Client: An isoleucine on one of the target's helices sits surrounded by antibody heavy-chain loops, and I want to understand the site around it. The target is a UPF0033 domain-containing protein from Pseudomonadota.

Its sequence is: MSDNEQDISVIGSSCPVPLIKLSQAVAEMAQGETLTITGDDPIFEVGVRDFCEANGHEILDVKVHAGGRIEIHIKV

The starting antibody Fv is: VH: EVQLQQPGPVLVKPGASVRMSCKASGYTFTYYAMNWVKQSHGKSLEWIGIINTRSGVTKYNQKFKGKATLTVDTSSSTAYMELNSLTSEDSAVYYCTRAKFGYRFSILMDYWGQGTSVTVSS VL: DVVLTQTPLSLPVNIGDQASISCKSTKSLVALGGIINLDWYLQKPGQSPQLLIYLVSIRASGVPDRFSGSGSGTDFTLKISRVEAEDLGVYYCFQHSGERTFGSGTKLEIK

Backbone model:
């Protein structure tokens, strides 16, 4: 039972909180599992892209919503 | 080579608006956010705000909400800042600077434009 | 609001001297995970600022080892072990633990 489809919200949080929470969630996941993380800090998407590149994770989708919310779907 | 090109000095009248550009080259524009920074004569630097160059989402220093408006044109790799209702307190040099994540989730302003000098004079 | 106060405001030196610049914060800059987002920038005469040090003590790419940063909590120091002519200008500390603020600036100048 390794299907980990976590849905994490970091809305209202600014650096470094969103990336710390992403790092903590990923540390508990097996390779190939997915999660979604949503934030509203303009630098948040940049940070997630850099994290995923540095650690070999894949960004599957990025959705921009009203109010500046950015939803990112990641495969570990 | 990373470059952020800003226009030269402008002279404007009180009450007017000014829009200045920051044209990026030498990197993929949408992979980095853009900061704007004010430097008043004889004073320290002030952070104005940041824009996500992919989505256009912004965050402002509270002092500059209502004064500054940040936008991007991704097709031309250009960030813009507009200042409205200009007063002599807006006379300053304005820099654009690229936001990059560094080690341990740090945020760096790693490349800076040369700055645009705005003088508000009656 | 976090205020960063730098001392001294002006630091006259001779080439080859050691220089030391202080940056003090009104609030602790320690963030979640023990991260301290305190950076140093140099603005040389007629130029835009350039990054020197980030995370208190990590030199940015291309910055010589004569530059070093240290500190904790609210008290931070930038040191230059042997000042060279190219080091002259105004030094700013910068914090981004939540909000973003620059220090008051320290001008490093000859004599």
């Amino acid at each position: 039972m390794s299907d980990n489809e976590q849905d994490i919200s970091v809305i209202g949080s600014s650096c470094p909180v969103p990336l710390i929470k992403l790092s903590q969630a990923v540390a508990e996941m097996a390779q190939g599992e997915t999660l979604t993380i949503t934030g509203d800090d303009p630098i948040f998407e940049v940070g997630v892209r850099d994290f995923c590149e540095a650690n070999g994770h894949e960004i599957l989708d990025v959705k921009v919503h009203a109010g500046g919310r950015i939803e990112i779907h990641i495969k570990v | 080579e990373v470059q952020l090109q800003q226009p030269g000095p402008v002279l404007v009248k009180p009450g007017a608006s000014v829009r200045m550009s920051c044209k990026a080259s030498g990197y993929t524009f949408t992979y980095y956010a853009m900061n704007w920074v004010k430097q008043s004569h004889g004073k320290s630097l002030e952070w104005i705000g940041i824009i996500n160059t992919r989505s256009g989402v912004t965050k402002y220093n509270q002092k500059f909400k209502g004064k500054a408006t940040l936008t991007v044109d991704t097709s031309s790799s250009t960030a813009y800042m507009e200042l409205n209702s200009l007063t002599s307190e807006d006379s300053a040099v304005y820099y654009c600077t690229r936001a990059k994540f560094g080690y341990r989730f740090s945020i760096l302003m790693d490349y800076w434009g040369q700055g645009t000098s705005v003088t508000v004079s009656s | 609001d976090v205020v960063l106060t730098q001392t001294p405001l002006s630091l006259p030196v001779n080439i080859g001297d050691q220089a030391s610049i202080s940056c003090k914060s009104t609030k602790s800059l320690v963030a979640l995970g023990g991260i301290i987002n305190l950076d140093w920038y140099l603005q040389k005469p007629g130029q835009s600022p350039q990054l020197l040090i980030y995370l208190v003590s990590i030199r940015a790419s291309g910055v010589p080892d004569r530059f070093s940063g240290s500190g904790s909590g609210t008290d931070f120091t930038l040191k230059i072990s042997r000042v060279e002519a190219e080091d002259l200008g105004v030094y700013y500390c910068f914090q981004h633990s939540g909000e973003r603020t620059f220090g008051s600036g320290t001008k490093l100048e000859i004599k």

Consultant: That is target Ile43, numbering sequentially along each chain. The heavy chain covers it and neighbouring Pro42, while the light chain meets target Pro16, Val17 and Ile20. All structures and outcomes here are computed, not measured, and real binding may differ. Each step edits the template, meaning the best design so far.

Client: What does heavy-chain Phe105→Lys + light-chain Gly98→Ala do?

Consultant: Predicted binding is much weaker. Phe105 in CDR-H3 rests against target Leu19, Ile20 and Phe51, while Gly98 in CDR-L3 grazes target Ser14. The variant cannot be placed reliably. Lysine probably suits that oily patch poorly, though either edit could be responsible.

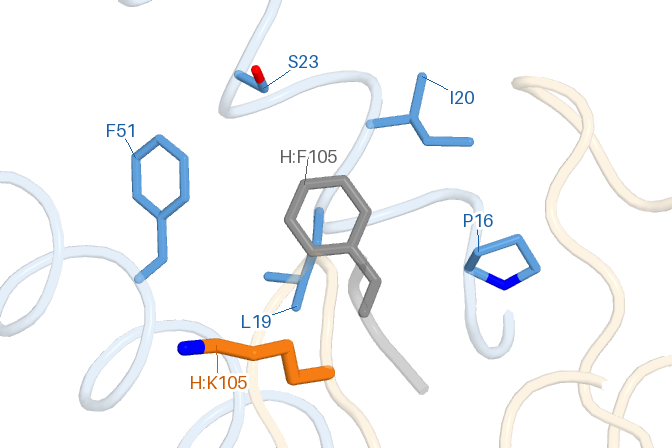
Heavy-chain Phe105→Lys overlaid on the template's pose, with the old side chain gray, the new one orange, and target residues including Leu19, Ile20 and Phe51 blue. Throughout, dashed lines are the polar contacts of just the one model drawn; a bond that most other predictions lack is treated as absent in the text.

Client: And light-chain Leu32→Pro?

Consultant: Predicted affinity is about the same, so the template stays. This CDR-L1 leucine touches target Val17 and Ile20, whereas proline keeps only Val17. The longer reach seems dispensable.

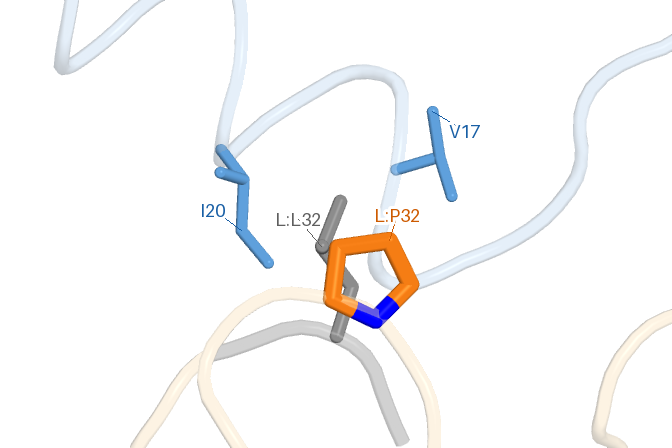
Light-chain Leu32→Pro beside target Val17 and Ile20.

Client: What about heavy-chain Tyr31→Ser + heavy-chain Val57→Ile + light-chain Leu32→Pro?

Consultant: Predicted binding is stronger, and this becomes the template. In CDR-H2, the longer Ile57 keeps target Pro42 and Gly68 and adds Ile70. In CDR-H1, Tyr31 skims target Val46 and Arg49, and serine skims only Val46. Pro32 again touches just target Val17. Since the proline is neutral alone, the heavy-chain edits may matter, but neither is isolated.

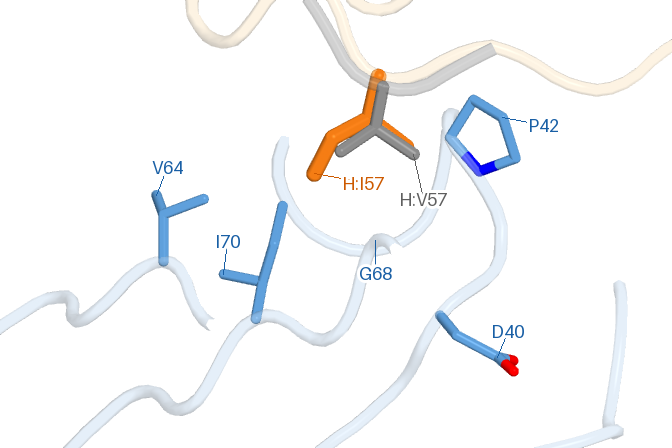
Heavy-chain Val57→Ile near target Pro42, Gly68 and Ile70.

Client: How does light-chain Gly33→Leu fare?

Consultant: It gives higher predicted affinity and joins the template. Glycine makes no lasting contact from this CDR-L1 position, but leucine lies against target Ile20, plausibly burying more of that hydrophobic surface.

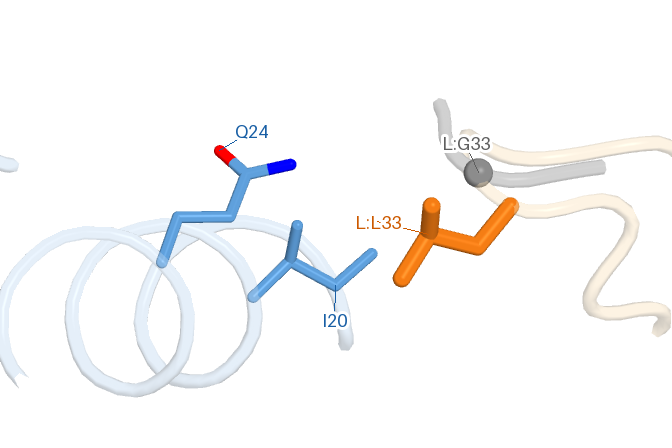
Light-chain Gly33→Leu with target Ile20 and Gln24.

Client: And heavy-chain Phe101→Val + light-chain Arg100→Phe?

Consultant: Binding is predicted to be stronger, so both edits carry forward. In CDR-H3, Val101 retains target Leu19, Ile43 and Gly47 but gives up Val46. In CDR-L3, Arg100 brushes target Asp41, and phenylalanine finds no steady partner. Elsewhere, heavy-chain Ser55 gains target Val64, heavy-chain Phe105 gains target Pro16, and light-chain Gly98 forms a backbone hydrogen bond to target Ser14. The loops may settle more closely, through either edit or both.

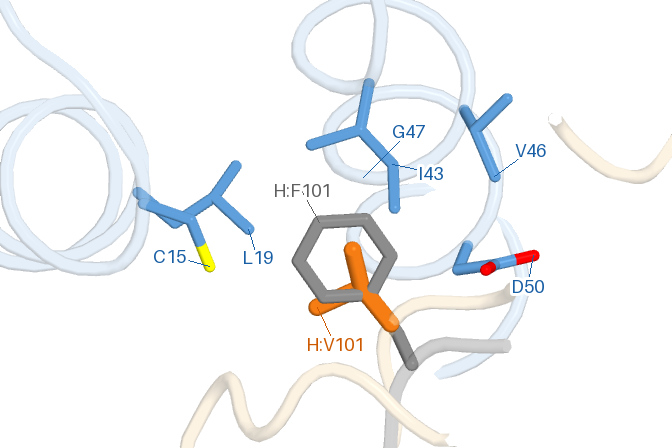
Heavy-chain Phe101→Val among target Leu19, Ile43, Val46 and Gly47.

Client: What happens with heavy-chain Ser55→Asn + Ala99→Leu?

Consultant: Predicted affinity is lower. Ser55 in CDR-H2 sits against target Val64, whereas asparagine only grazes Glu45, Val64 and Ile70. Ala99 in CDR-H3 hardly reaches target Ile43 and Val46, while leucine presses on Ile43. Meanwhile heavy-chain Ala33 loses target Ile43, and heavy-chain Asn52 loses its hold on target Pro42. Crowding is plausible, but this step cannot separate the edits.

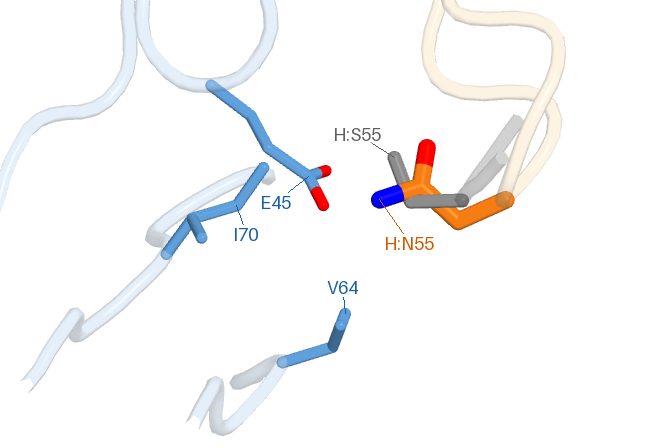
Heavy-chain Ser55→Asn near target Glu45, Val64 and Ile70.

Client: And heavy-chain Asn52→Asp + light-chain His96→Ala?

Consultant: Much weaker predicted binding follows, with no dependable pose. Asn52 in CDR-H2 hydrogen-bonds to target Glu45 and the Pro42 backbone. Aspartate's side chain cannot donate hydrogen bonds and would probably repel the glutamate. His96 in CDR-L3 only brushes target Cys15, but its loss may also count.

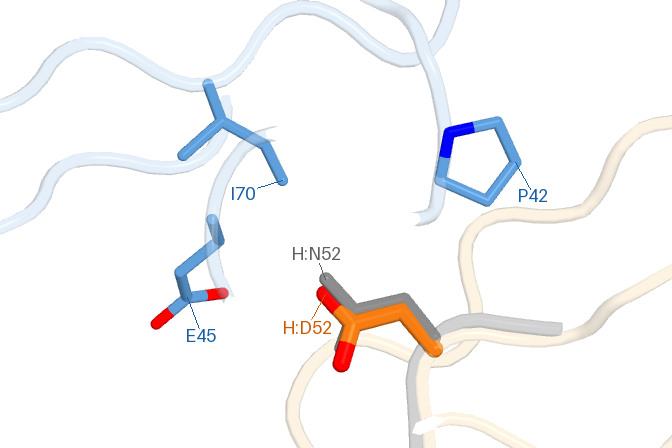
Heavy-chain Asn52→Asp overlaid on the template's pose, with target Pro42 and Glu45.

Client: What does heavy-chain Val101→Pro do?

Consultant: Predicted affinity is far lower. Proline touches target Val46 and Asp50 in place of Leu19, Ile43 and Gly47, which both valine and phenylalanine reach. Heavy-chain Ala33 and Ser55 also lose their packing. Proline's constrained backbone probably reshapes the loop.

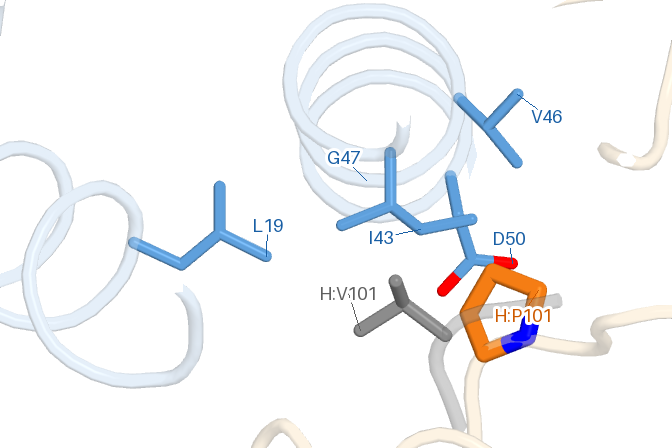
Heavy-chain Val101→Pro among target Leu19, Ile43, Val46 and Asp50.

Client: How about heavy-chain Ser55→Asn alone?

Consultant: Predicted binding is essentially unchanged, and the template keeps serine. Asparagine holds target Val64 and adds a hydrogen bond to Glu45, while heavy-chain Asn52 loses its bond to the target Pro42 backbone. Gain and loss may cancel.

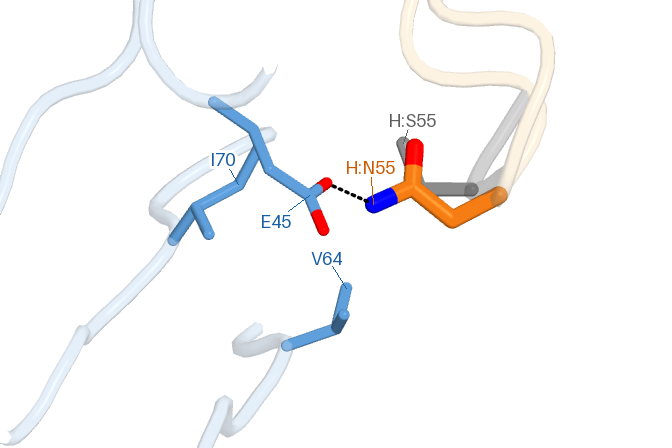
Heavy-chain Ser55→Asn beside target Glu45 and Val64.

Client: And heavy-chain Ala33→Pro + Asn52→Asp + Ile107→Leu?

Consultant: Together they make predicted binding much weaker. Asp52 still touches target Pro42 but loses the hydrogen bonds and puts negative charge near Glu45. In CDR-H1, Pro33 adds target Val46 to Ile43. In CDR-H3, Leu107 keeps target Ile43 but drops Cys15. Heavy-chain Ile50, Ser55 and Val101 lose target Ile43, Val64 and Leu19, respectively. Repulsion may be only part of the cause.

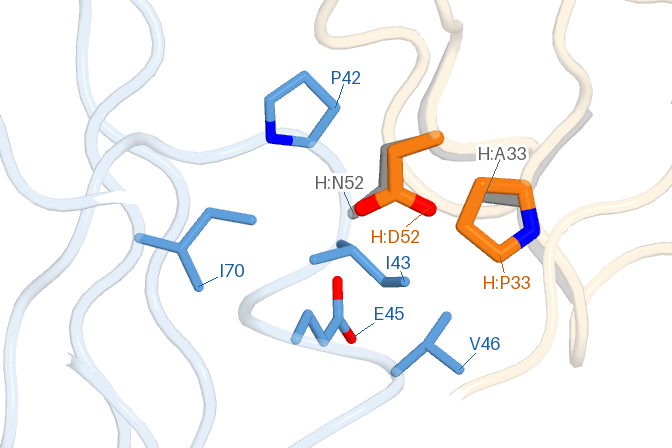
Heavy-chain Asn52→Asp + Ala33→Pro with target Pro42, Ile43, Glu45 and Val46.

Client: What about heavy-chain Ala99→Leu alone?

Consultant: Predicted affinity comes out lower. Leucine reaches target Ile43, which alanine only skims, but heavy-chain Ala33 loses that contact. Heavy-chain Asn52 loses its bond to the target Pro42 backbone, and heavy-chain Arg54 its salt bridge to target Glu45. The bulk seems to displace useful neighbours, which probably explains the earlier pairing with Ser55→Asn too.

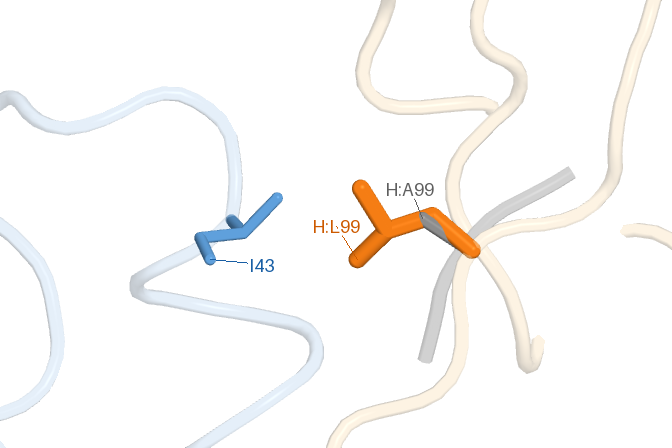
Heavy-chain Ala99→Leu beside target Ile43.

Client: And light-chain Ala31→Leu?

Consultant: Predicted affinity holds level, so the template stands. Either side chain in this CDR-L1 spot meets target Pro16. Heavy-chain Lys59 replaces light-chain Gly98 as hydrogen-bond partner to target Ser14, heavy-chain Val101 gains target Cys15, and heavy-chain Arg54 loses its salt bridge. It looks like an even trade.

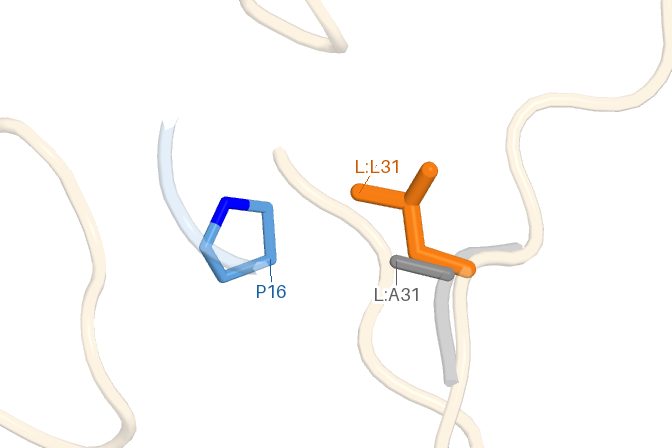
Light-chain Ala31→Leu next to target Pro16.

Client: How does light-chain Leu33→Asp fare?

Consultant: Predicted binding is weaker. Aspartate still touches target Ile20, but light-chain Ala31 loses target Pro16 and light-chain Ile35 loses target Ile20. Since leucine outdoes both glycine and aspartate, this position seems to reward nonpolar contact specifically.

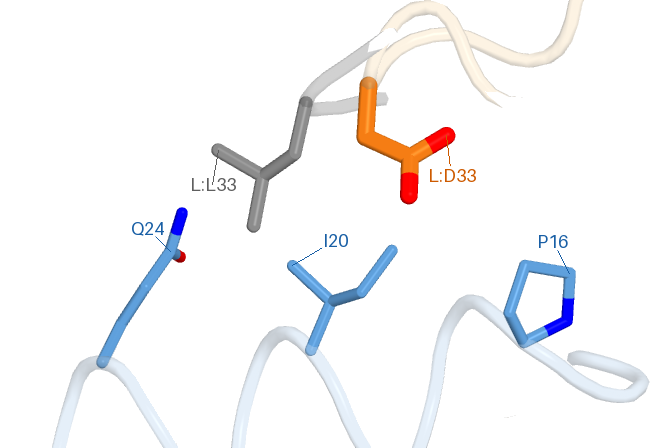
Light-chain Leu33→Asp with target Pro16, Ile20 and Gln24.

Client: What of heavy-chain Ala33→Pro + heavy-chain Ile107→Leu + light-chain Ile35→Val?

Consultant: Affinity is predicted to be far lower. In CDR-L1, Val35 keeps isoleucine's contacts with target Pro16 and Ile20. Again Pro33 adds target Val46, Leu107 drops target Cys15, and heavy-chain Ile50, Ser55 and Val101 lose packing. The pattern recurs without heavy-chain Asn52→Asp, which points to the shared heavy-chain pair without singling out either edit.

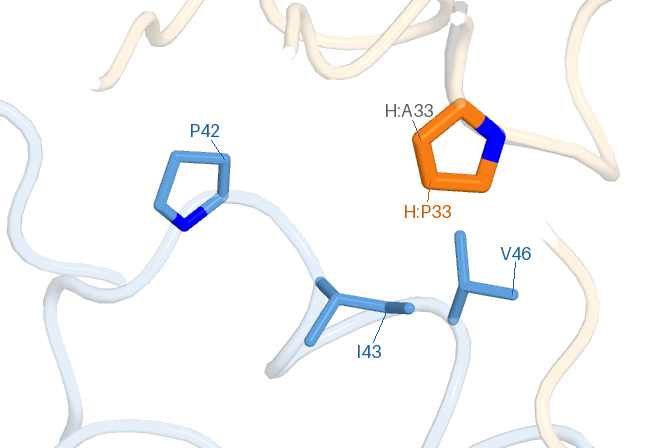
Heavy-chain Ala33→Pro near target Pro42, Ile43 and Val46.

Client: And heavy-chain Ile57→Val?

Consultant: Predicted binding barely moves, and isoleucine stays. Valine keeps target Gly68 and Ile70 and adds Pro42, while heavy-chain Phe105 loses target Phe51. The extra carbon seems unnecessary in this template, so the contacts leave the earlier gain involving Val57→Ile unexplained.

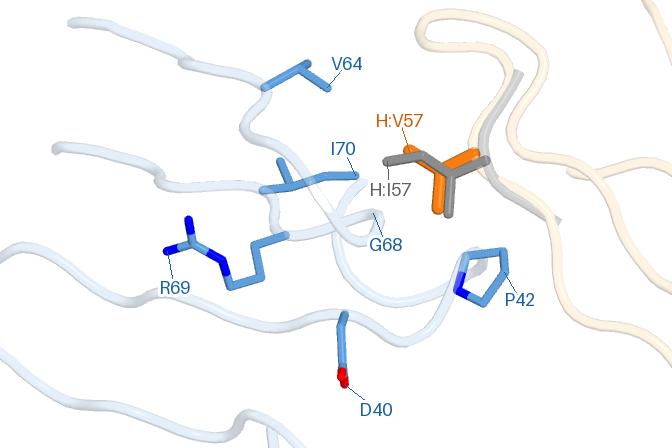
Heavy-chain Ile57→Val with target Pro42, Gly68 and Ile70.

Client: Which design is best overall?

Consultant: It is the current template: VH: EVQLQQPGPVLVKPGASVRMSCKASGYTFTSYAMNWVKQSHGKSLEWIGIINTRSGITKYNQKFKGKATLTVDTSSSTAYMELNSLTSEDSAVYYCTRAKVGYRFSILMDYWGQGTSVTVSS VL: DVVLTQTPLSLPVNIGDQASISCKSTKSLVAPLGIINLDWYLQKPGQSPQLLIYLVSIRASGVPDRFSGSGSGTDFTLKISRVEAEDLGVYYCFQHSGEFTFGSGTKLEIK

It carries heavy-chain Tyr31→Ser + Val57→Ile + Phe101→Val and light-chain Leu32→Pro + Gly33→Leu + Arg100→Phe. Its predicted binding is much stronger than the starting design's, and its interface is modelled with confidence.

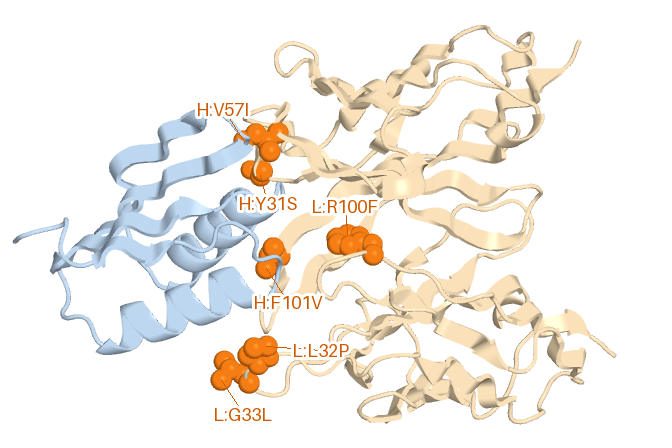
The final complex, with the target pale blue, the binder pale orange and side chains that differ from the start as orange spheres.

Client: So what does this target want?

Consultant: The predictions favor close-fitting nonpolar side chains around target Ile43, supplied by heavy-chain Ala33, Ile50, Val101 and Ile107, with heavy-chain Ala99 kept small. Over target Pro16, Leu19 and Ile20, they favor hydrophobic cover from heavy-chain Phe105 and light-chain Leu33 and Ile35. At target Glu45, they favor a hydrogen-bond donor, heavy-chain Asn52, with positive Arg54 nearby. Heavy-chain positions 55 and 57 and light-chain positions 31 and 32 tolerate the alternatives tried.

They argue against heavy-chain Pro101, heavy-chain Leu99 and light-chain Asp33. On evidence from combined edits only, they also disfavor heavy-chain Lys105, Asp52, and Pro33 paired with Leu107.